# Reading the interface between a minibinder and ribosomal protein uL13

The surface this binder covers on uL13, an archaeal protein of the large ribosomal subunit, is built mostly from helices, with contributions from a strand and several loops. It mixes hydrophobic side chains and exposed backbone with positively charged arginines and lysines. The binder is a 64-residue protein of three helices.

Target sequence: MRIIDASGCIVGRLASSVAKGLLNGDQIHVINAEMAVFSGTKEMVFGEYIGKRKLNHPRKGPYYPRMPHMMLKRAVRGMIPYQKPRGREAFKRLKVDVGKPTSVGDEKVEMVDKAKMNNYSKYVTLGEVSKVLGAKF

Starting binder sequence: DEYNKDLLERAQYFLENYRGDHPVEYLIGAIIWYEAVDDSDDNSPEMKEAKRILKEDIDRFASQ

Structure prediction before any mutation:
Amino acid sequence: MRIIDASGCIVGRLASSVAKGLLNGDQIHVINAEMAVFSGTKEMVFGEYIGKRKLNHPRKGPYYPRMPHMMLKRAVRGMIPYQKPRGREAFKRLKVDVGKPTSVGDEKVEMVDKAKMNNYSKYVTLGEVSKVLGAKF
Amino acid sequence: DEYNKDLLERAQYFLENYRGDHPVEYLIGAIIWYEAVDDSDDNSPEMKEAKRILKEDIDRFASQ
Repeated sequence: MRIIDASGCIVGRLASSVAKGLLNGDQIHVINAEMAVFSGTKEMVFGEYIGKRKLNHPRKGPYYPRMPHMMLKRAVRGMIPYQKPRGREAFKRLKVDVGKPTSVGDEKVEMVDKAKMNNYSKYVTLGEVSKVLGAKF
Repeated sequence: DEYNKDLLERAQYFLENYRGDHPVEYLIGAIIWYEAVDDSDDNSPEMKEAKRILKEDIDRFASQ
């Protein structure tokens, strides 16, 4: 079991690294999903566009996940060949949570170094995007 | 390698099937995919084109 801390990790880089590990047979538990980040300006990822579009478009179409752990989990699913048996089995080995669940306890937690964002870059967290979309956690 | 081929195929699938869909879902997905493919060491013309399309769409939605 690999327990991966998503804090400060760029969402897309983390998701692809997790997908690769799952396809190699790893069992992976991602924690602190709300603390994963999008690199870039607040306006590009977060502010005017997403908020305004949500308010101006009545509901229609498929449900979009709003909880951070489900958004991250859906991102990983998109990066594996889910329609094939190996992809479905790989996806079953993934667990994603908001925060650090008590079931993790004192187990060793790793970071994906190549997913870590530069400390000086502007960012917005997945949790912030999720809250703009209406999530409560 | 085989994972890079899988990643490119999945990115192309995203573009083929979700580009032009609901703007909120597409924009978030495009940012996530751009982050994944931009980090890839795949320098094939196909991967470069995927990166270009994703960046163009992200920039277009950010200016609207």

All structures here are predicted, and every effect on binding is computed from them rather than measured.

At the start, the binder's second helix makes most of the contacts, stretching from target Tyr64 to target Arg13. The first helix lies by target Leu23 and Met79, and the third reaches target Met44 and Tyr49. Each variant is made from the incumbent, the best design so far, and compared with it. Substitutions carry forward only when their variant becomes the incumbent.

## 1. Glu35Ser

Does Glu35Ser help, hurt or make no difference? It is predicted to be neutral. Binder Glu35, on the second helix, rests against target Ile10 and Gly12 and hydrogen-bonds to the Gly12 backbone. Serine gives up the packing but keeps the bond, while binder Ala36 picks up contact with target Gly12. Glutamate's length and charge therefore seem dispensable.

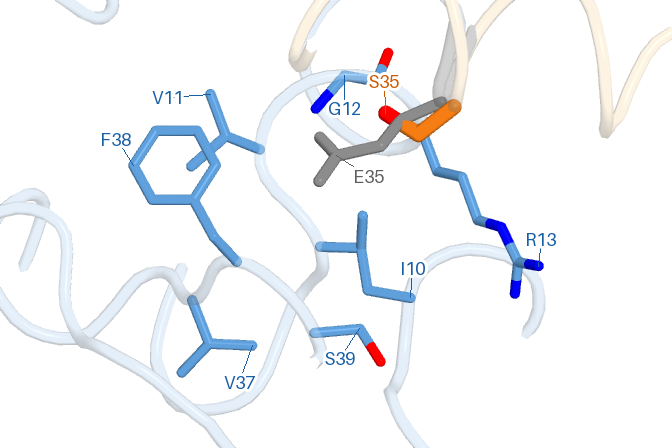
Glu35Ser, with the old side chain in gray, the new one in orange and target residues, including Ile10 and Gly12, in blue. Each close-up shows one of several predicted models, with close polar atoms joined by dashes; some don't hold up in repeat predictions, and the text doesn't count them.

## 2. Glu35Thr

Does the Glu35Thr variant still hold onto the target as well as before? No, its predicted hold is far weaker. Threonine touches target Ile10, but the hydrogen bond to target Gly12 disappears and the binder shifts. Since serine also offers a hydroxyl, threonine's extra methyl group may obstruct the geometry that this bond needs.

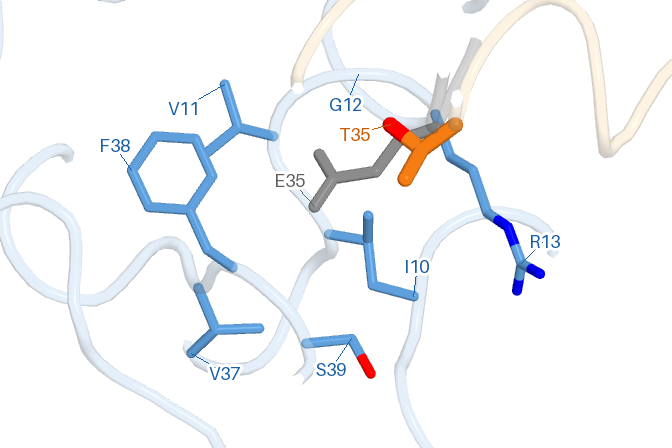
Glu35Thr beside target Ile10, Val11 and Gly12.

## 3. Arg10Ile/Ala36Leu

Suppose Arg10Ile/Ala36Leu is present: is this a poorer binder? Yes, a far poorer one in the prediction. Binder Arg10, on the first helix, hydrogen-bonds to the backbone of target Gly78 and lies against target Met79 and Ile80. Binder Ala36, on the second, also meets that methionine.

The variant cannot be placed reliably on the target. Isoleucine's side chain cannot make arginine's hydrogen bond, and leucine may crowd the space alanine occupies, so either could be responsible.

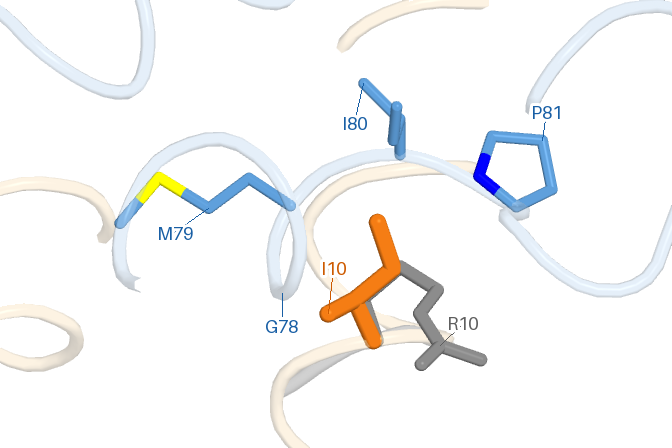
Arg10Ile, with the variant laid onto the earlier design's pose, near target Gly78, Met79 and Ile80.

## 4. Glu25Trp/Phe61Leu

Does Glu25Trp/Phe61Leu give the target a stronger partner? Yes, a stronger one is predicted, and it becomes the incumbent. Early in the binder's second helix, Glu25 contacts only target Tyr64, whereas tryptophan also reaches target Arg66 and Leu133. Binder Ile28 trades target Tyr64 for Leu133.

On the third helix, Phe61 lies against target Tyr49, which leucine only grazes. The new contacts point toward position 25, although this pair alone cannot settle the credit.

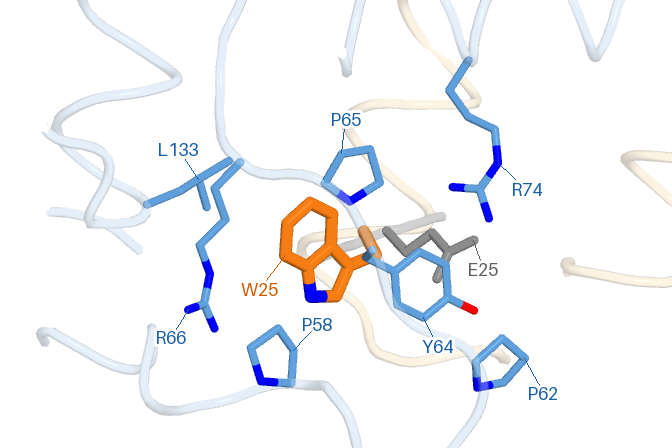
Glu25Trp among target Tyr64, Arg66 and Leu133.

## 5. Asp6Glu/Ala36Leu

Does the Asp6Glu/Ala36Leu variant bind more tightly than the incumbent? No, it is expected to bind far less tightly. Binder Asp6, on the first helix, touches target Pro81 and forms a salt bridge with target Arg86, while binder Ala36 sits against target Met79. No dependable arrangement emerges for the variant. Glutamate preserves the charge, and leucine at 36 now features in two large losses, so suspicion falls on the leucine, without proof.

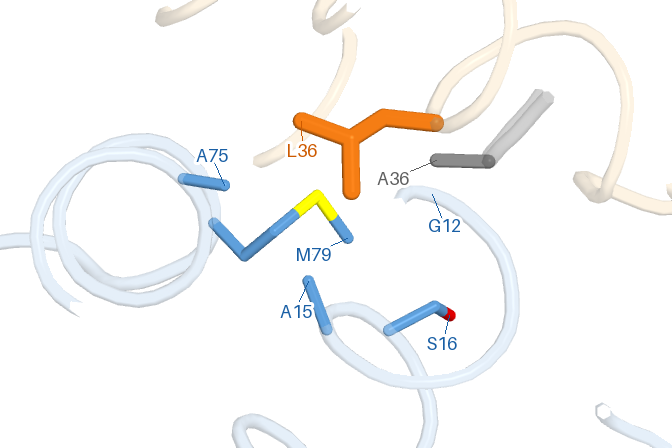
Ala36Leu near target Gly12, Ser16 and Met79.

## 6. Asp21Met

Would Asp21Met be a step backward? No, in the model it is more like standing still. Asp21, in a binder loop, hydrogen-bonds to target Tyr64, and methionine instead leans on target Pro62. A nonpolar contact may compensate for the polar one, or neither may matter much. The incumbent keeps Asp21.

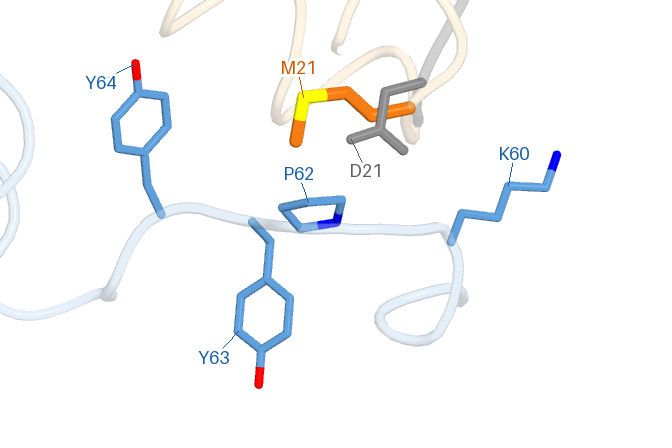
Asp21Met beside target Pro62 and Tyr64.

## 7. Ile32His/Glu35Gly

How would you rate Ile32His/Glu35Gly: helpful, harmful or neutral? It is predicted to be very harmful. Ile32, midway along the binder's second helix, nestles among target Val11, Phe38 and Ala75, and binder Glu35 bonds to target Gly12.

The variant's position on the target is uncertain. Polar histidine plausibly suits that hydrophobic patch poorly, while glycine removes a hydrogen-bonding side chain and tends to loosen helices. Their effects cannot be separated here.

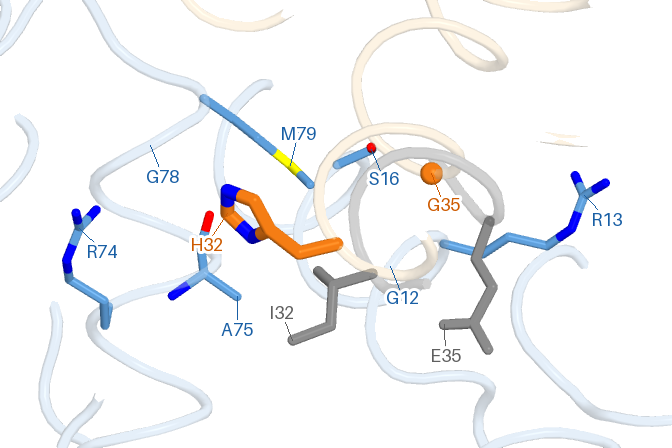
Ile32His/Glu35Gly with target Gly12, Ala75 and Met79.

## 8. Ile28Ser/Ala36Val

With Ile28Ser/Ala36Val, does the binder keep its grip? No, the computed grip is much weaker. In the incumbent, binder Ile28 fits against target Phe46, Met71 and Leu133, and binder Ala36 against target Met79. The variant has no trustworthy modelled placement. Serine would put a small polar group in a greasy site, and branched valine might fit badly where alanine sits, so both are suspects.

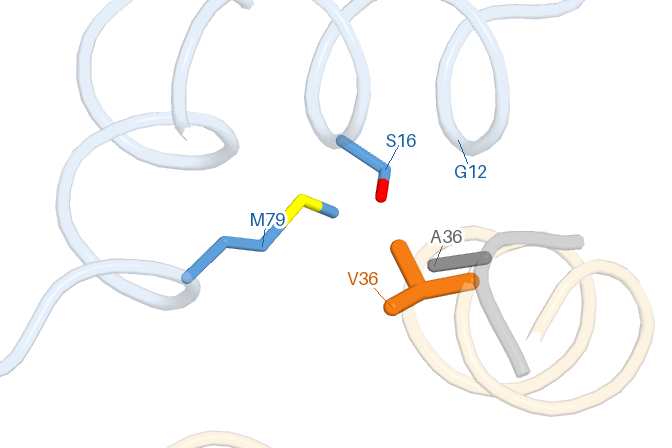
Ala36Val near target Gly12, Ser16 and Met79.

## 9. Trp33Ser/Ala36Ser

Imagine the binder carrying Trp33Ser/Ala36Ser: does it become poorer? Yes, much poorer, according to the prediction. Binder Trp33, on the second helix, covers target Gly78 and Met79, sharing the methionine with binder Ala36. How the variant would sit is unresolved. Crowding is an unlikely cause with side chains this small; more plausibly, one or both serines remove nonpolar cover from target Met79.

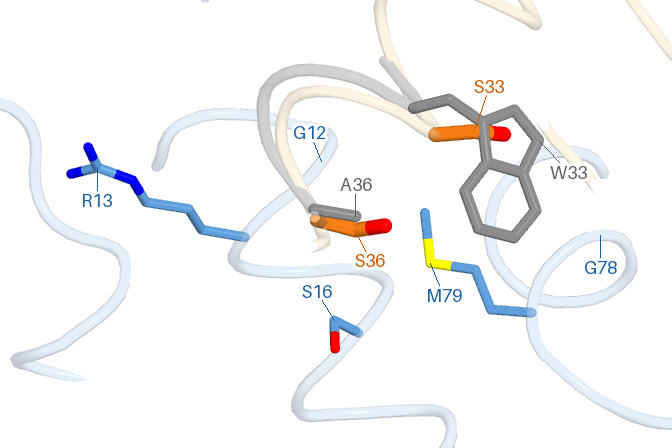
Trp33Ser/Ala36Ser facing target Gly78 and Met79.

## 10. Tyr18His/Ala62Leu

Is the Tyr18His/Ala62Leu variant a stronger partner than the incumbent? Yes, it is computed to be stronger, and both substitutions carry forward. In the binder's loop, Tyr18 only brushes target Tyr64, whereas histidine hydrogen-bonds to it. On the third helix, Ala62 scarcely reaches target Met44 and Gly47, while the longer leucine settles against target Thr41 and Phe46.

Nearby, binder Ile31 exchanges target Val45 for Phe46, binder Val24 gains target Arg53, and binder Pro23 loses target Tyr49. The benefit could come from either substitution or both.

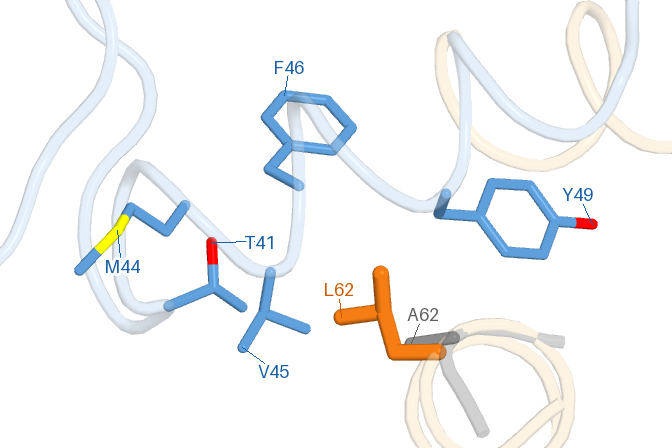
Ala62Leu beside target Thr41, Met44 and Phe46.

## 11. Tyr3Glu/Ile32Val

Does Tyr3Glu/Ile32Val tighten binding? No, predicted binding is far looser. Binder Tyr3, on the first helix, lies across target Ala19, Lys20 and Leu23 and bonds to the backbone of target Ser16. Glutamate replaces all this with salt bridges to target Lys20 and Lys114. At binder position 32, valine keeps target Ala75 but trades target Val11 and Phe38 for Gly12 and Met79.

The binder shifts, its Arg10 and Ala36 leave target Met79, and its Asp6 loses target Arg86. The new salt bridges apparently cannot repay the lost contacts, whichever substitution drives the change.

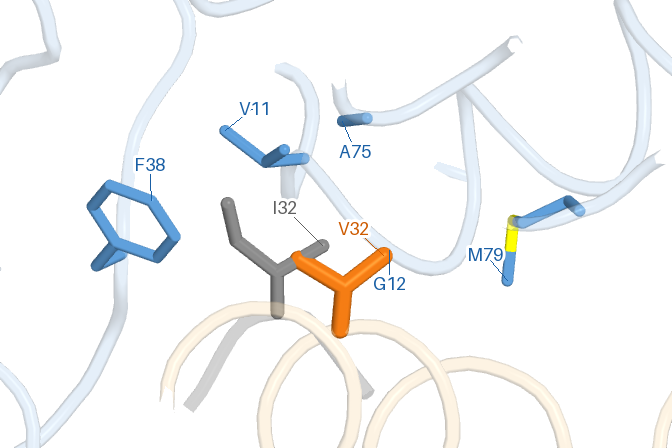
Ile32Val among target Val11, Phe38 and Ala75.

## 12. Asp6Ile

Is Asp6Ile a step backward for this binder? No, it is a predicted step forward, and the variant takes over as incumbent. Binder position 6 gives up its salt bridge with target Arg86 and meets target Leu23 instead, while binder Tyr3 gains a hydrogen bond to the backbone of target Met79. Salt bridges exposed to water often contribute little, so covering a hydrophobic side chain may be the better use of this position.

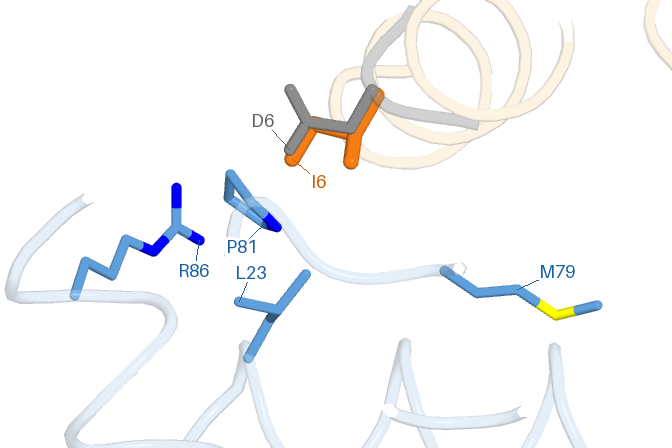
Asp6Ile with target Leu23, Met79 and Arg86.

## 13. Trp25Ile/Asp39Tyr

Does Trp25Ile/Asp39Tyr help, hurt or leave things level? The prediction is about level, so the incumbent stays. Isoleucine at binder position 25 keeps target Tyr64 but loses target Arg66 and Leu133, and binder Asp21 loses its hydrogen bond. At the other end of the second helix, Asp39 forms salt bridges with target Arg13 and Lys114, while tyrosine lies against both. Packing may stand in for charge pairing, though opposing effects could also cancel.

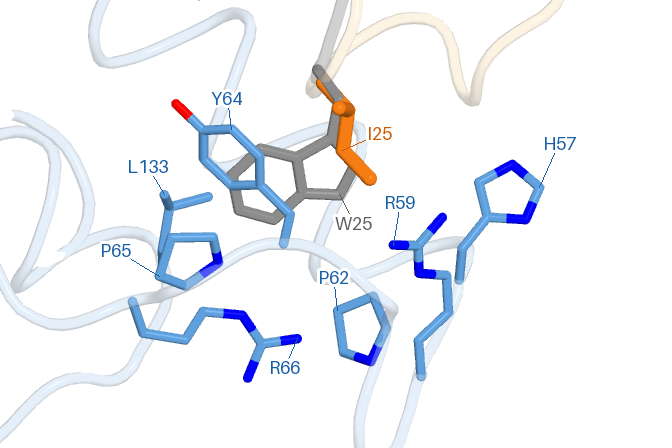
Trp25Ile near target Tyr64, Arg66 and Leu133.

## 14. Trp25Phe/Trp33Phe

Does the Trp25Phe/Trp33Phe variant hold on as well as the incumbent? Yes, about as well in the model, without displacing it. Binder Phe25 retains target Tyr64 and Arg66 but loses Leu133, and binder Phe33 meets target Met79 as tryptophan does. A smaller aromatic ring appears sufficient at both positions.

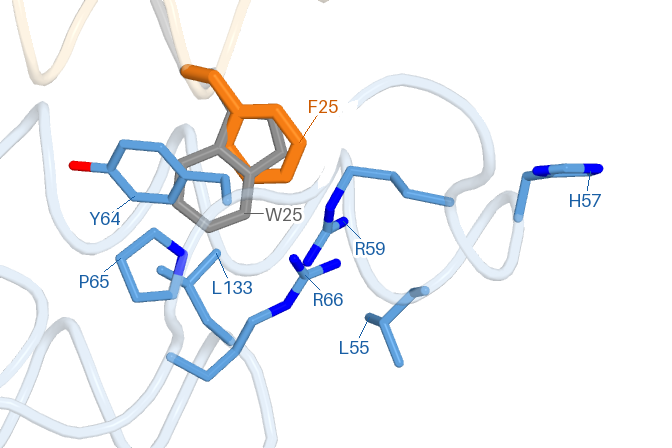
Trp25Phe beside target Tyr64, Pro65 and Arg66.

## 15. Leu61Phe

Suppose Leu61Phe restores the starting residue: is the binder poorer? No, it is predicted to be about as good, and Leu61 stays. Either side chain only skims target Tyr49. This suggests that the gain from Glu25Trp/Phe61Leu belongs to position 25, although the binder has since changed elsewhere.

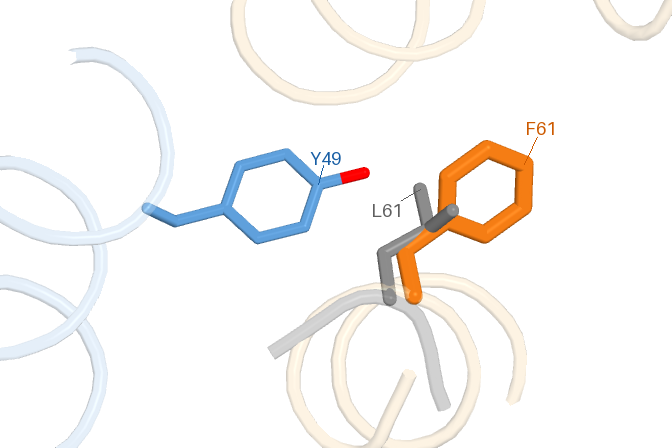
Leu61Phe next to target Tyr49.

## 16. Trp25Tyr

Does Trp25Tyr offer the target a stronger partner? No, the prediction is an equivalent one. Tyrosine keeps target Tyr64 and lets go of target Arg66 and Leu133. Binder Ile28 gains contact with target Tyr64, while binder Asp21 loses its bond to it. Tryptophan's wider reach seems to add little.

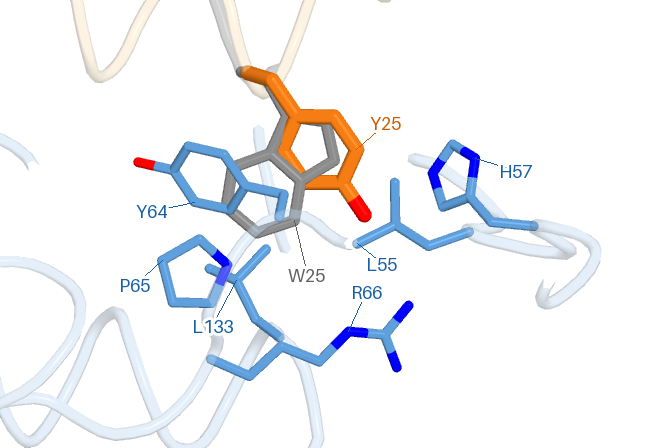
Trp25Tyr with target Tyr64, Arg66 and Leu133.

## 17. Trp25Thr

Does the Trp25Thr variant bind more tightly than the incumbent? No, it is expected to bind about as tightly, and Trp25 remains. Even small, polar threonine keeps target Tyr64, though it misses target Arg66 and Leu133. Since such different uncharged residues perform alike, the earlier gain may owe more to removing glutamate than to adding a large ring. The contacts alone do not explain why.

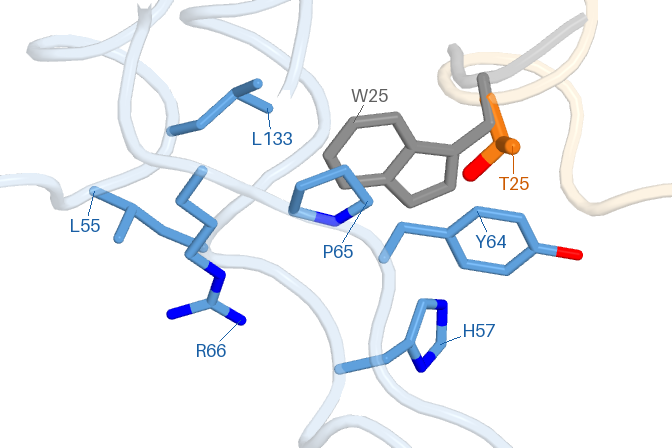
Trp25Thr near target Tyr64, Pro65 and Arg66.

## 18. His22Pro

Would His22Pro set the binder back? No, its predicted binding hardly moves, and the incumbent stands. His22, in the loop before the binder's second helix, makes only glancing contact with target Leu55, and proline is similarly marginal against target Tyr64. There seems to be little here to gain or lose.

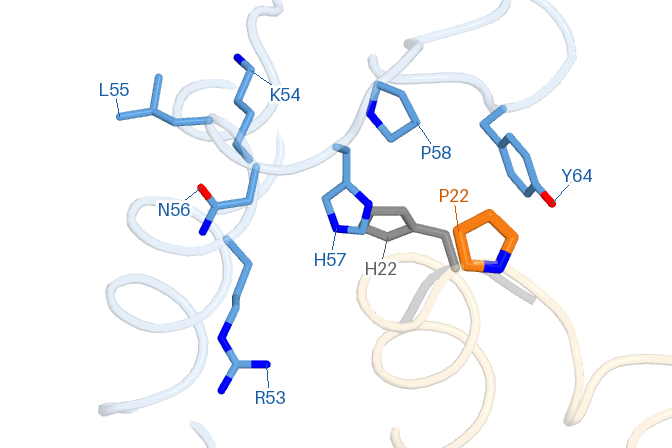
His22Pro near target Leu55 and Tyr64.

## The resulting design

The best design overall is variant 12, which carries Asp6Ile/Tyr18His/Glu25Trp/Phe61Leu/Ala62Leu. It ranks far above the start in predicted binding, and its interface is modelled with confidence.

Final binder sequence: DEYNKILLERAQYFLENHRGDHPVWYLIGAIIWYEAVDDSDDNSPEMKEAKRILKEDIDRLLSQ

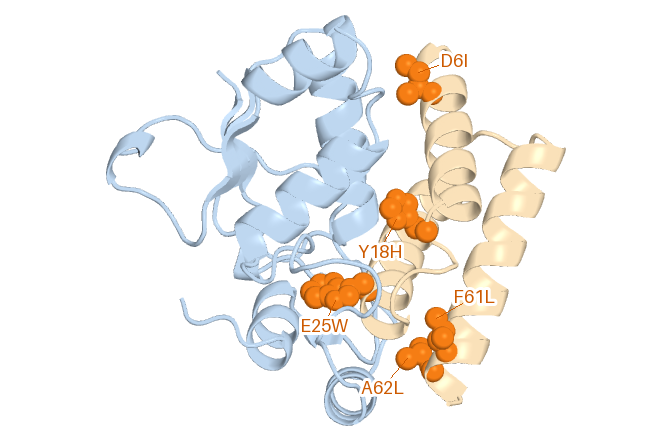
The whole final complex, with the target in pale blue, the binder in pale orange and side chains that differ from the start as orange spheres.

## What does this target want from a binder?

The predictions favor a hydrophobic face on the binder's second helix: Ile28 against target Phe46 and Met71, Ile32 against target Val11 and Phe38, and an aromatic residue at 33 with a small alanine at 36 against target Met79. Binder position 35 does well with glutamate or serine, both of which bond to the backbone of target Gly12. On the first helix, the favored design keeps Tyr3 and Arg10, which combine packing with bonds to the target backbone, and prefers isoleucine to aspartate at 6.

Toward the edges, the predictions favor an uncharged residue at binder position 25, and His18 together with Leu62. Binder positions 21, 22, 39 and 61 tolerate the alternatives tried.

They disfavor threonine at 35, and also every variant that alters binder Tyr3, Arg10, Ile28, Ile32 or Ala36, or puts serine at 33. Apart from the threonine, those warnings rest on paired substitutions, so the broader lesson is to avoid adding polarity or changing shape in the close-fitting hydrophobic center of the interface.